How does a small protein hold on to a surface that offers an exposed strand edge, greasy patches and acidic side chains all at once? It has to supply backbone hydrogen bonds, cover nonpolar surface and make up for the water it strips from charged groups. The target here is a bacterial ATP-binding cassette domain-containing protein, and the binder is a 67-residue minibinder.

Target sequence: MTHADDLRAWARGMYTIEAATELLIRGFVGKFAARGNPWVHTSTEPQGPGQVSAWIDFTAIPEEAGVLSGGERRFLLLAASLAEDVPVVLGDLVPGLDRDNLDLLLAAIAHAGGSHQHSDVRFNQDGSMSLGKGYLDSLHPWPPVLRAVQ

Starting binder: SPTYRIYIKFKRKGKNVRVTISLPDGHSIEIHLSGIPRSTTQARIKADYQPEIRAAIREVIEEAERQ

Structure prediction before any mutation:
């Protein structure tokens, strides 16, 4: 299991957190999802049920990102706002993104809105509830992962 | 029996999690959960609050059918 896989496992099921986590994993070659960033938390201790070895505190980004380049800071603030109640002004941040990061942001917004999935509910004769998932084409799919960079 | 399409969305705010359950026709209901450490997975939240989530799903569907 990679560190990125641990972060994805933590994020799984919350669309906004999934999207923001994926932004950090993909943007800038994963620099800001890596261990050592002040918003990335890891543990080597045994984890209890429903706990993971890695997670992100997106609320730390506004205070801790001040030393980064303008493009890096803008990208991180947008991810933080998507994940948590971090206020931003879109008109200040979005125009500063390069084309690749803009493409990632559009995919993240579509994902956060749940454009790729729905749930279906059926009530059984005994009164119990059956819950299933269905898929939709995302309104803006994630870009392909470039394996040649590895 | 009929199948209902719903949307279930989780939104984290610190140690609080809002669960919104909505129907395509605009009916919705919210559950507000507190005391949820940031390290907690969504799968664990769903497991721990399954009765509340299932009750909310039933309630929003029943409300939509009453109109």
């Amino acid at each position: 299991m990679t560190h990125a896989d641990d972060l994805r496992a933590w994020a799984r099921g919350m669309y906004t957190i999934e999207a923001a986590t994926e932004l950090l994993i993909r943007g800038f070659v994963g620099k800001f999802a890596a261990r050592g960033n002040p918003w990335v938390h890891t543990s080597t201790e045994p984890q209890g049920p429903g706990q993971v070895s890695a997670w992100i505190d997106f609320t730390a980004i506004p205070e801790e990102a001040g030393v980064l380049s303008g493009g890096e800071r803008r990208f991180l603030l947008l991810a933080a706002s998507l994940a948590e109640d971090v206020p931003v002004v879109l008109g200040d941040l979005v125009p500063g993104l390069d084309r690749d990061n803009l493409d990632l942001l559009l995919a993240a917004i579509a994902h956060a809105g749940g454009s790729h999935q729905h749930s279906d509910v059926r009530f059984n004769q005994d009164g119990s509830m059956s819950l299933g998932k269905g898929y939709l084409d995302s309104l803006h799919p994630w870009p392909p992962v470039l394996r040649a960079v590895q | 029996s009929p199948t209902y399409r719903i949307y279930i969305k989780f939104k984290r705010k610190g140690k609080n999690v809002r669960v919104t359950i909505s129907l395509p026709d605009g009916h919705s209901i919210e559950i507000h959960l507190s005391g949820i450490p940031r390290s907690t997975t969504q799968a664990r939240i769903k497991a721990d609050y399954q009765p509340e989530i299932r009750a909310a799903i039933r309630e929003v569907i029943e409300e939509a059918e009453r109109q």

Every structure here is a model, and every verdict on binding is a prediction drawn from it. Each mutant is built on the running best and compared with it. Edited positions always belong to the binder.

## Mutant 1: Terminus, strand and helix

What follows from S1→T/I8→V/R44→Q/R58→H? S1 hydrogen-bonds to the backbone of target F123, I8 grazes target S119, and R44 rests against target P49 and G50. R58 covers target F123 and M129 and hydrogen-bonds to the G127 backbone.

Result: Predicted affinity holds steady, and the starting design remains the running best. The hydrogen bonds from positions 1 and 58 disappear, but H58 still covers F123 and M129, which may be what matters more.

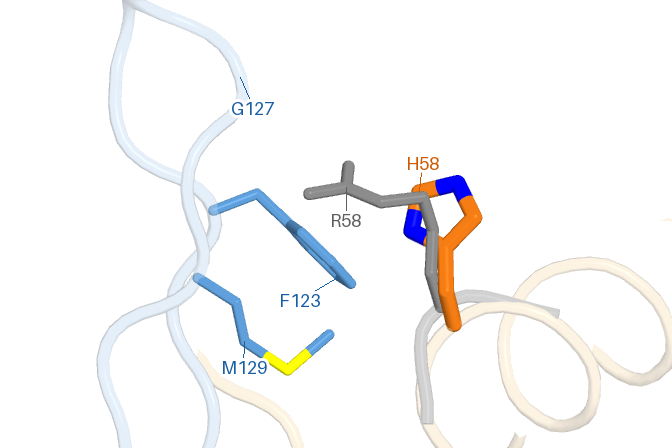
R58→H beside target F123, G127 and M129, with the old side chain gray, the new one orange and target residues blue. Throughout, dashed lines are the polar contacts of just the one model drawn; the description keeps to bonds found in a majority of the models.

## Mutant 2: Proline and phenylalanine

What about P2→W/F10→M? P2 brushes target residues 121 to 123, while F10, in the first strand, lies against target M14.

Result: The pair is computed to be neutral and is not kept. Tryptophan finds no more contact than proline did. Methionine preserves the contact with M14, suggesting that an aromatic ring is optional here.

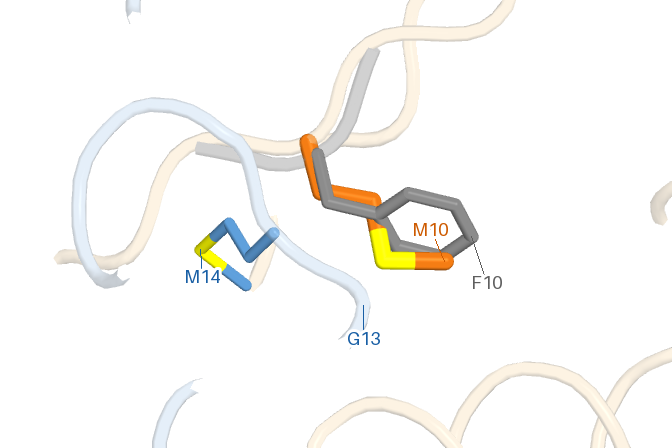
F10→M near target G13 and M14.

## Mutant 3: The first residue

How does S1→I fare, given the serine's hydrogen bond to the backbone of target F123?

Result: Predicted affinity scarcely moves, so serine stays. Isoleucine gives up the bond and only skims F123. A bond at a presumably mobile chain end seems to be worth little.

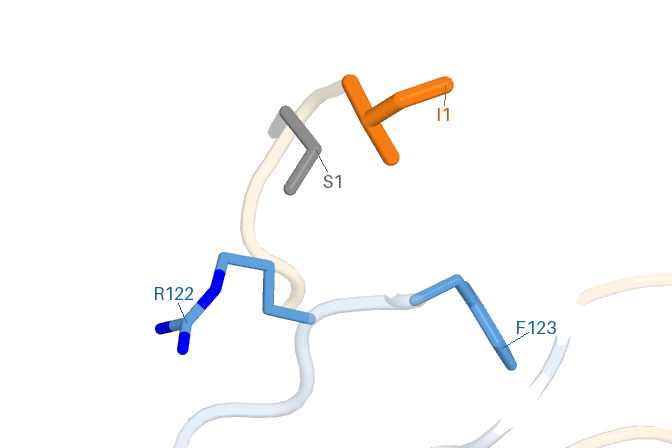
S1→I beside target R122 and F123.

## Mutant 4: A ring at position 12

Binder R12, late in the first strand, leans on target E84. What does R12→Y do?

Result: No real change in affinity is predicted, and the edit is dropped. Tyrosine settles against target M14 and I17 instead, while binder G14 loses its hydrogen bond to target E84. New nonpolar contact may offset the polar loss.

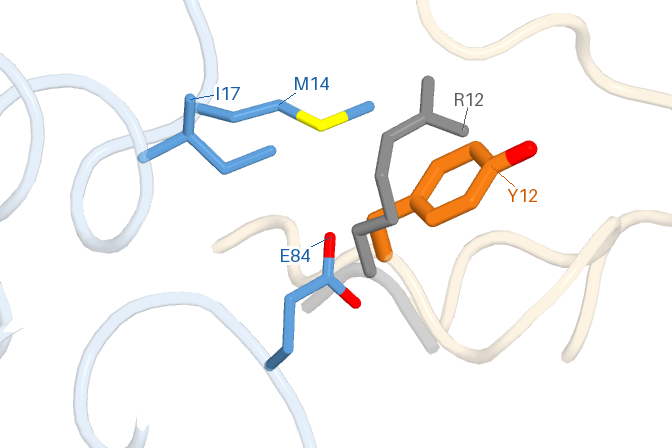
R12→Y among target M14, I17 and E84.

## Mutant 5: Lysine in the strand

Binder I6 pairs its backbone with target S119 and sets its side chain against S119 and V121. What is the effect of I6→K?

Result: Predicted affinity falls, and isoleucine stays. Lysine keeps those contacts and even adds a hydrogen bond to S119, though binder G14 loses its bond to target E84. The likely cost is placing a charge beside nonpolar V121 and giving up a branched residue that favors strands.

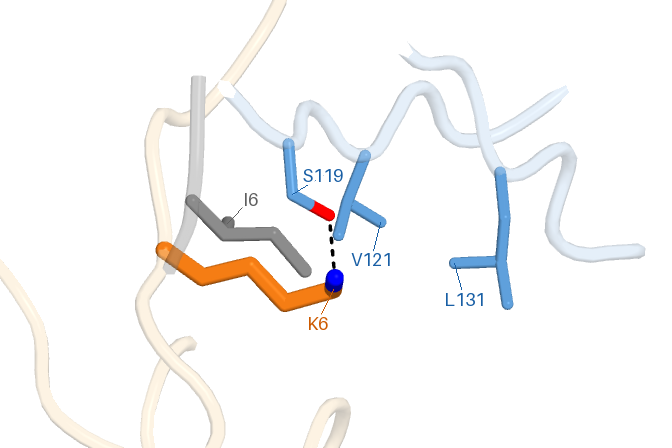
I6→K beside target S119, V121 and L131.

## Mutant 6: Two basic residues

What comes of K9→M/R54→S? K9 hydrogen-bonds to the backbone of target G113. R54, on the helix, touches target M129 and bonds to its backbone.

Result: The computed effect is negligible, and neither edit is retained. Both hydrogen bonds go, but M9 nestles against target Y15 and G113, and S54 still reaches M129. Gains and losses may cancel.

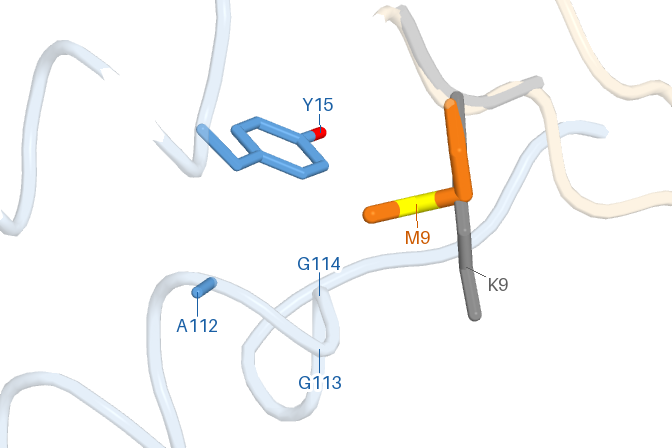
K9→M beside target Y15, A112, G113 and G114.

## Mutant 7: Nonpolar replacements

How does the binder take R12→L/K13→F/R38→I/Q42→I? Binder R12 and K13 lie against target E84 and D85, respectively, and Q42 against target G13 and M14. Loop residue R38 forms salt bridges with target D57 and E84 and a backbone hydrogen bond to W10.

Result: Predicted affinity falls sharply, no reliable bound arrangement emerges, and the mutant is discarded. Stripping positive partners from an acidic patch is a plausible cause, although no single edit can be blamed.

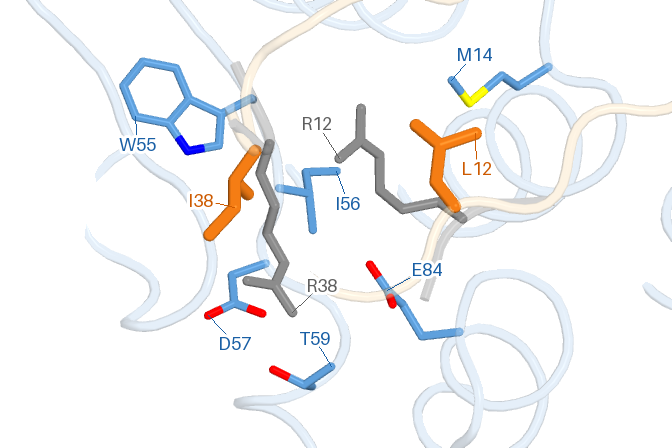
R38→I and R12→L, overlaid on the earlier pose, near target M14, W55, D57 and E84.

## Mutant 8: Strand and helix together

What happens with Y4→D/R5→K/I45→S/R58→Y? Y4 pairs with the backbone of target V121 and lies against F123, and R5 hydrogen-bonds to target H118. I45 grazes target M14, while R58 meets target F123, G127 and M129.

Result: The set is expected to hurt badly and is rejected. The model cannot place the binder with confidence. Aspartate at position 4 is a reasonable suspect, since it suits strands poorly and puts a charge beside F123.

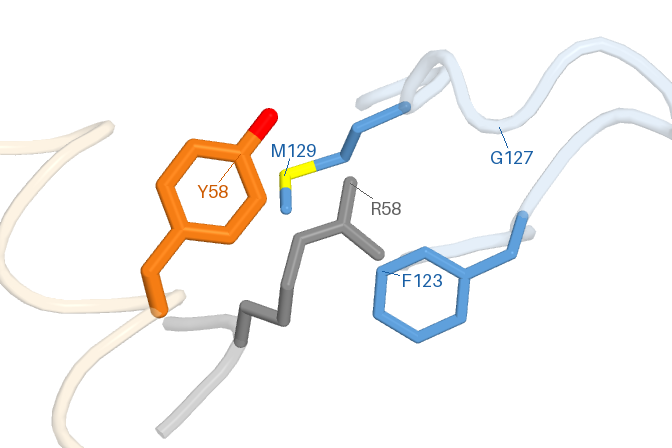
R58→Y, overlaid on the earlier pose, beside target F123, G127 and M129.

## Mutant 9: Charge at position 5

R5 touches and hydrogen-bonds to target H118, and I45 just reaches target M14. Where does R5→E/I45→L leave us?

Result: Predicted affinity stays level, and the starting design continues as the running best. E5 loses the hydrogen bond but still rests on H118, and L45 is as marginal as isoleucine. Position 5 apparently need not be positive.

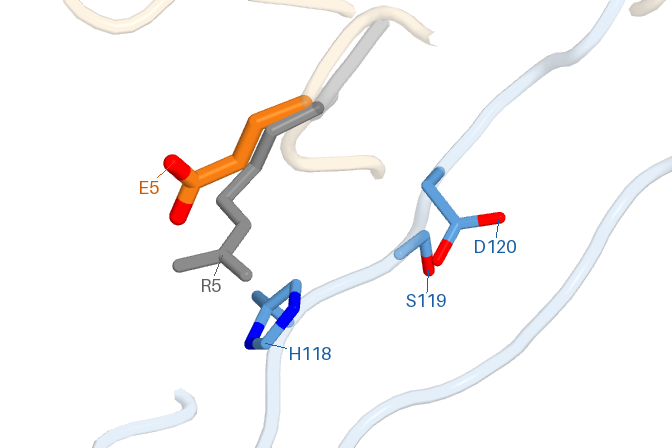
R5→E beside target H118, S119 and D120.

## Mutant 10: Positions 9 and 44

What does the combination K9→M/R44→Q bring? K9 bonds to the backbone of target G113, and R44 lies along target P49 and G50.

Result: Predicted affinity rises, and this mutant becomes the running best. M9 again meets target Y15 and G113, Q44 makes no lasting contact, and binder K46 gains a hydrogen bond to the backbone of target G13. Methionine against an aromatic ring is an appealing explanation, but each edit has already appeared in a neutral mutant, so the credit belongs to the pair.

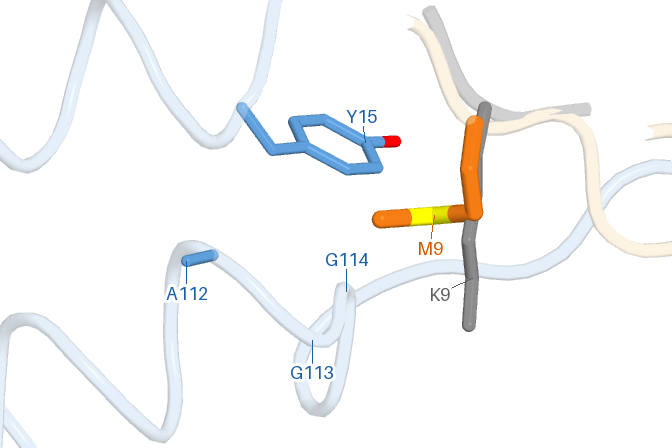
K9→M near target Y15, A112, G113 and G114.

## Mutant 11: Two arginines

In the running best, binder R12 forms a salt bridge with target E84, and R54 still bonds to the backbone of target M129. What should we expect from R12→E/R54→L?

Result: The pair is computed to be strongly unfavorable and is set aside, with no trustworthy pose to inspect. Tyrosine at 12 and serine at 54 were tolerated, so losing either arginine seems an insufficient explanation. Repulsion between binder E12 and target E84 is more plausible.

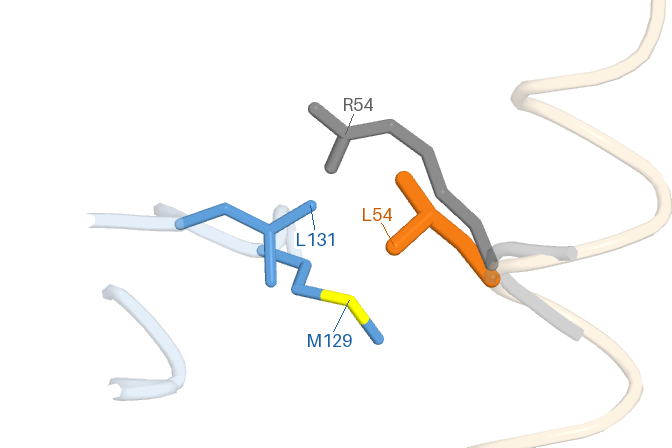
R54→L, overlaid on the earlier pose, beside target M129 and L131.

## Mutant 12: Two aromatic residues

What about Y7→A/F10→M? Y7 rests on target H118, while F10 touches target M14 and makes a backbone hydrogen bond to T16.

Result: Predicted affinity is essentially unchanged, and so is the running best. Alanine loses touch with the target, whereas M10 keeps what phenylalanine had. A new salt bridge between binder R5 and target D120 may compensate.

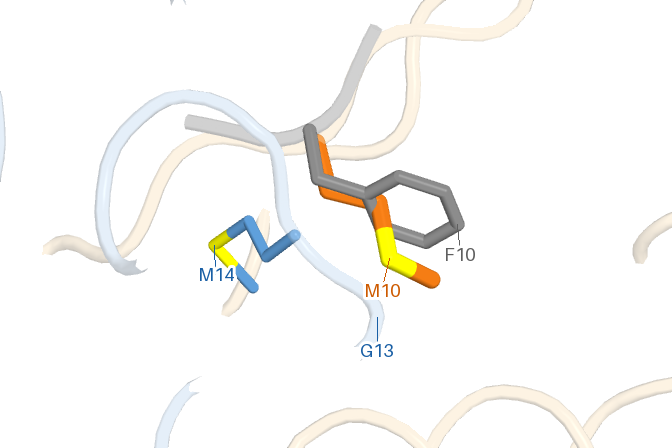
F10→M alongside target G13 and M14.

## Mutant 13: Positions 9, 11, 12 and 58

How does M9→N/K11→T/R12→E/R58→A turn out? M9 contacts target Y15 and G113, and K11 hydrogen-bonds to the backbone of target S81, L82 and E84. Binder R12 pairs with target E84, and R58 meets target F123, G127 and M129.

Result: A steep fall in affinity is predicted, the binding mode becomes uncertain, and the edits are abandoned. Glutamate at 12 again accompanies a large loss, but several other contact residues are shortened too, so the cause remains open.

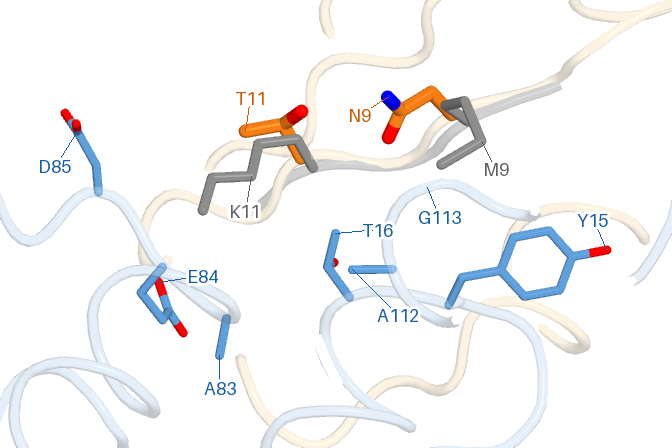
K11→T and M9→N, overlaid on the earlier pose, near target Y15, T16, E84, D85 and G113.

## Mutant 14: Positions 6 and 42

I6 sits against target S119 and V121. Q42 makes a backbone hydrogen bond with target W10 and lies along target residues 11 to 14. What does I6→E/Q42→N do?

Result: These edits are expected to hurt greatly and are not kept. The model finds no convincing complex. Together with the lysine result, this suggests that position 6 dislikes charge of either sign, though the shorter N42 may also contribute.

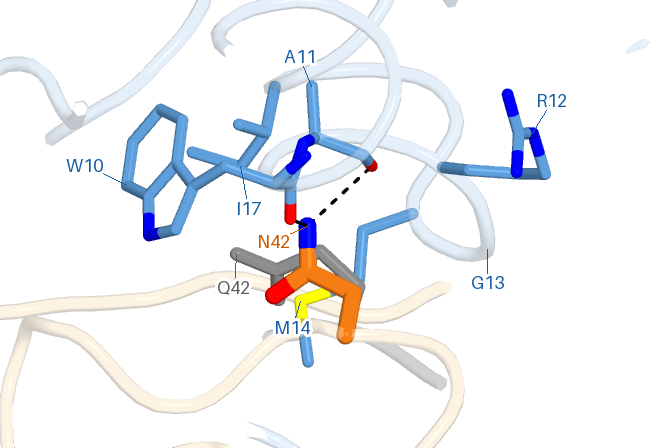
Q42→N beside target W10, A11, R12, G13 and M14.

## Mutant 15: Proline in the loop

Binder S39, in the loop before the helix, lies against target W55. What is the effect of S39→P?

Result: Predicted affinity rises markedly, giving a new running best, and this single edit earns the credit. Proline keeps the contact with W55, binder Q42 gains a hydrogen bond to the backbone of target G13, and binder K11 rearranges its bonds. Proline's ring probably suits the flat face of tryptophan, and its rigidity may steady the loop next to binder R38.

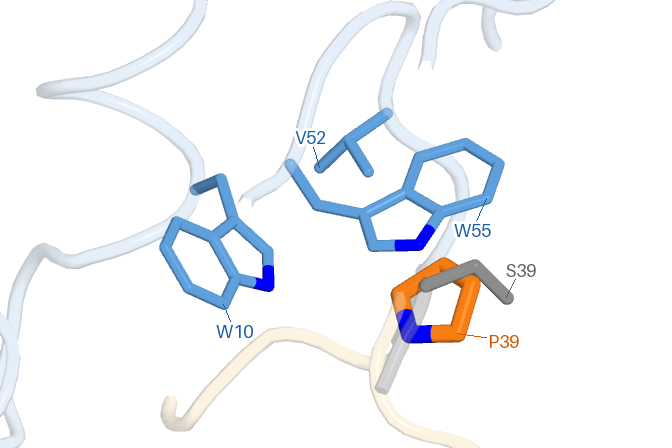
S39→P among target W10, V52 and W55.

## Mutant 16: A shift in charge

What follows from I8→E/K13→S/K15→D/R54→E? I8 brushes target Y15 and S119, K13 forms a salt bridge with target D85, and K15 has no stable contact. R54 touches target M129 and bonds to its backbone.

Result: The set is computed to be favorable, and all four edits enter the running best. E8 hydrogen-bonds to target S119 and S13 to target D85, E54 stays against target M129, and D15 remains clear of the target. The new hydrogen bonds may help, but their contributions cannot be separated. Added negative charge is evidently acceptable in some places.

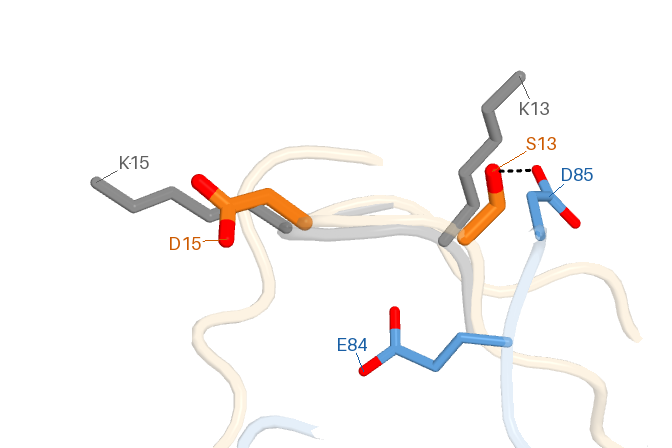
K13→S and K15→D near target E84 and D85.

## Mutant 17: Rings in the loop and helix

R38 bridges to target D57 and E84 and bonds to W10, while I57, on the binder's helix, contacts target V121 and M129. How does R38→Y/I57→F fare?

Result: Predicted affinity falls a long way, and neither edit is adopted. Y38 touches target W10 and hydrogen-bonds to E84, but the salt bridges are gone. F57 additionally reaches target L131, while binder I6 loses side-chain contact with target S119. Lost charge pairing is the likelier cause, although crowding by phenylalanine is possible.

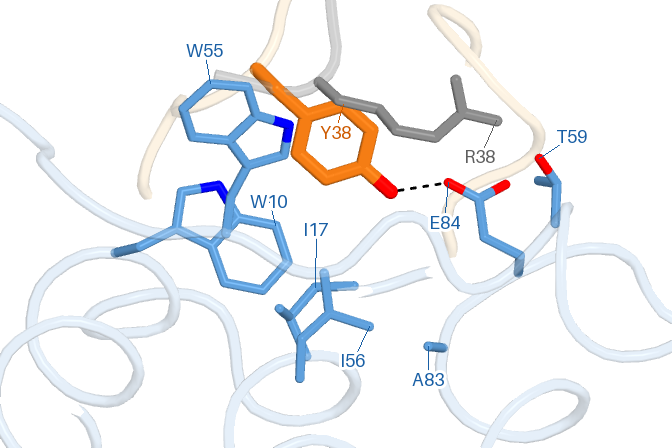
R38→Y among target W10, W55, T59 and E84.

## What the predictions favor

The overall best is mutant 16, which carries I8→E/K9→M/K13→S/K15→D/S39→P/R44→Q/R54→E. Its modelled interface is confident, and its predicted affinity is far above that of the start.

Final binder: SPTYRIYEMFKRSGDNVRVTISLPDGHSIEIHLSGIPRPTTQAQIKADYQPEIEAAIREVIEEAERQ

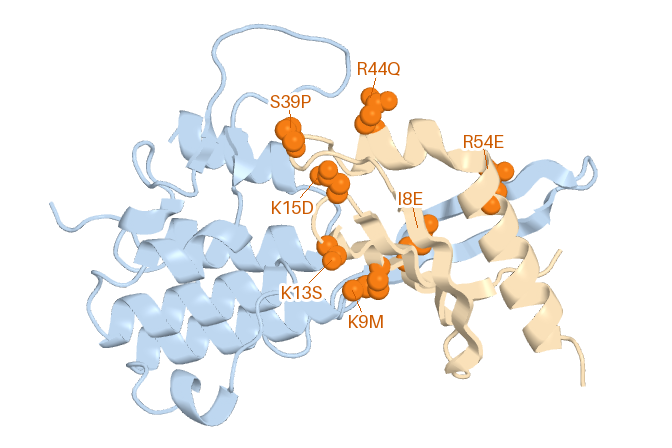
The final complex, with the target pale blue, the binder pale orange and side chains that differ from the start as orange spheres.

The predictions favor a binder strand that pairs with target S119 and V121 through Y4 and I6. Around it, binder Y4, I6, I57 and I61 supply nonpolar cover for target V121, F123 and M129, assisted by R58. Further along, methionine at 9 suits target Y15, and phenylalanine or methionine at 10 suits target M14.

At the acidic patch, the models favor arginine at 38 facing target D57 and E84, with binder K11 and a hydrogen-bonding residue at 13 meeting target D85. Proline at 39, against target W55, is the best-supported single improvement. Binder positions 1, 2, 5, 7 and 54 appear more forgiving.

The clearest thing to avoid is charge at position 6. Aspartate at 4, glutamate at 12, and replacement of R38 or Q42 also accompany large predicted losses, though always alongside other edits. Overall, the predictions favor keeping the strand's hydrophobic contacts free of charge and giving the target's acidic side chains positive or hydrogen-bonding partners.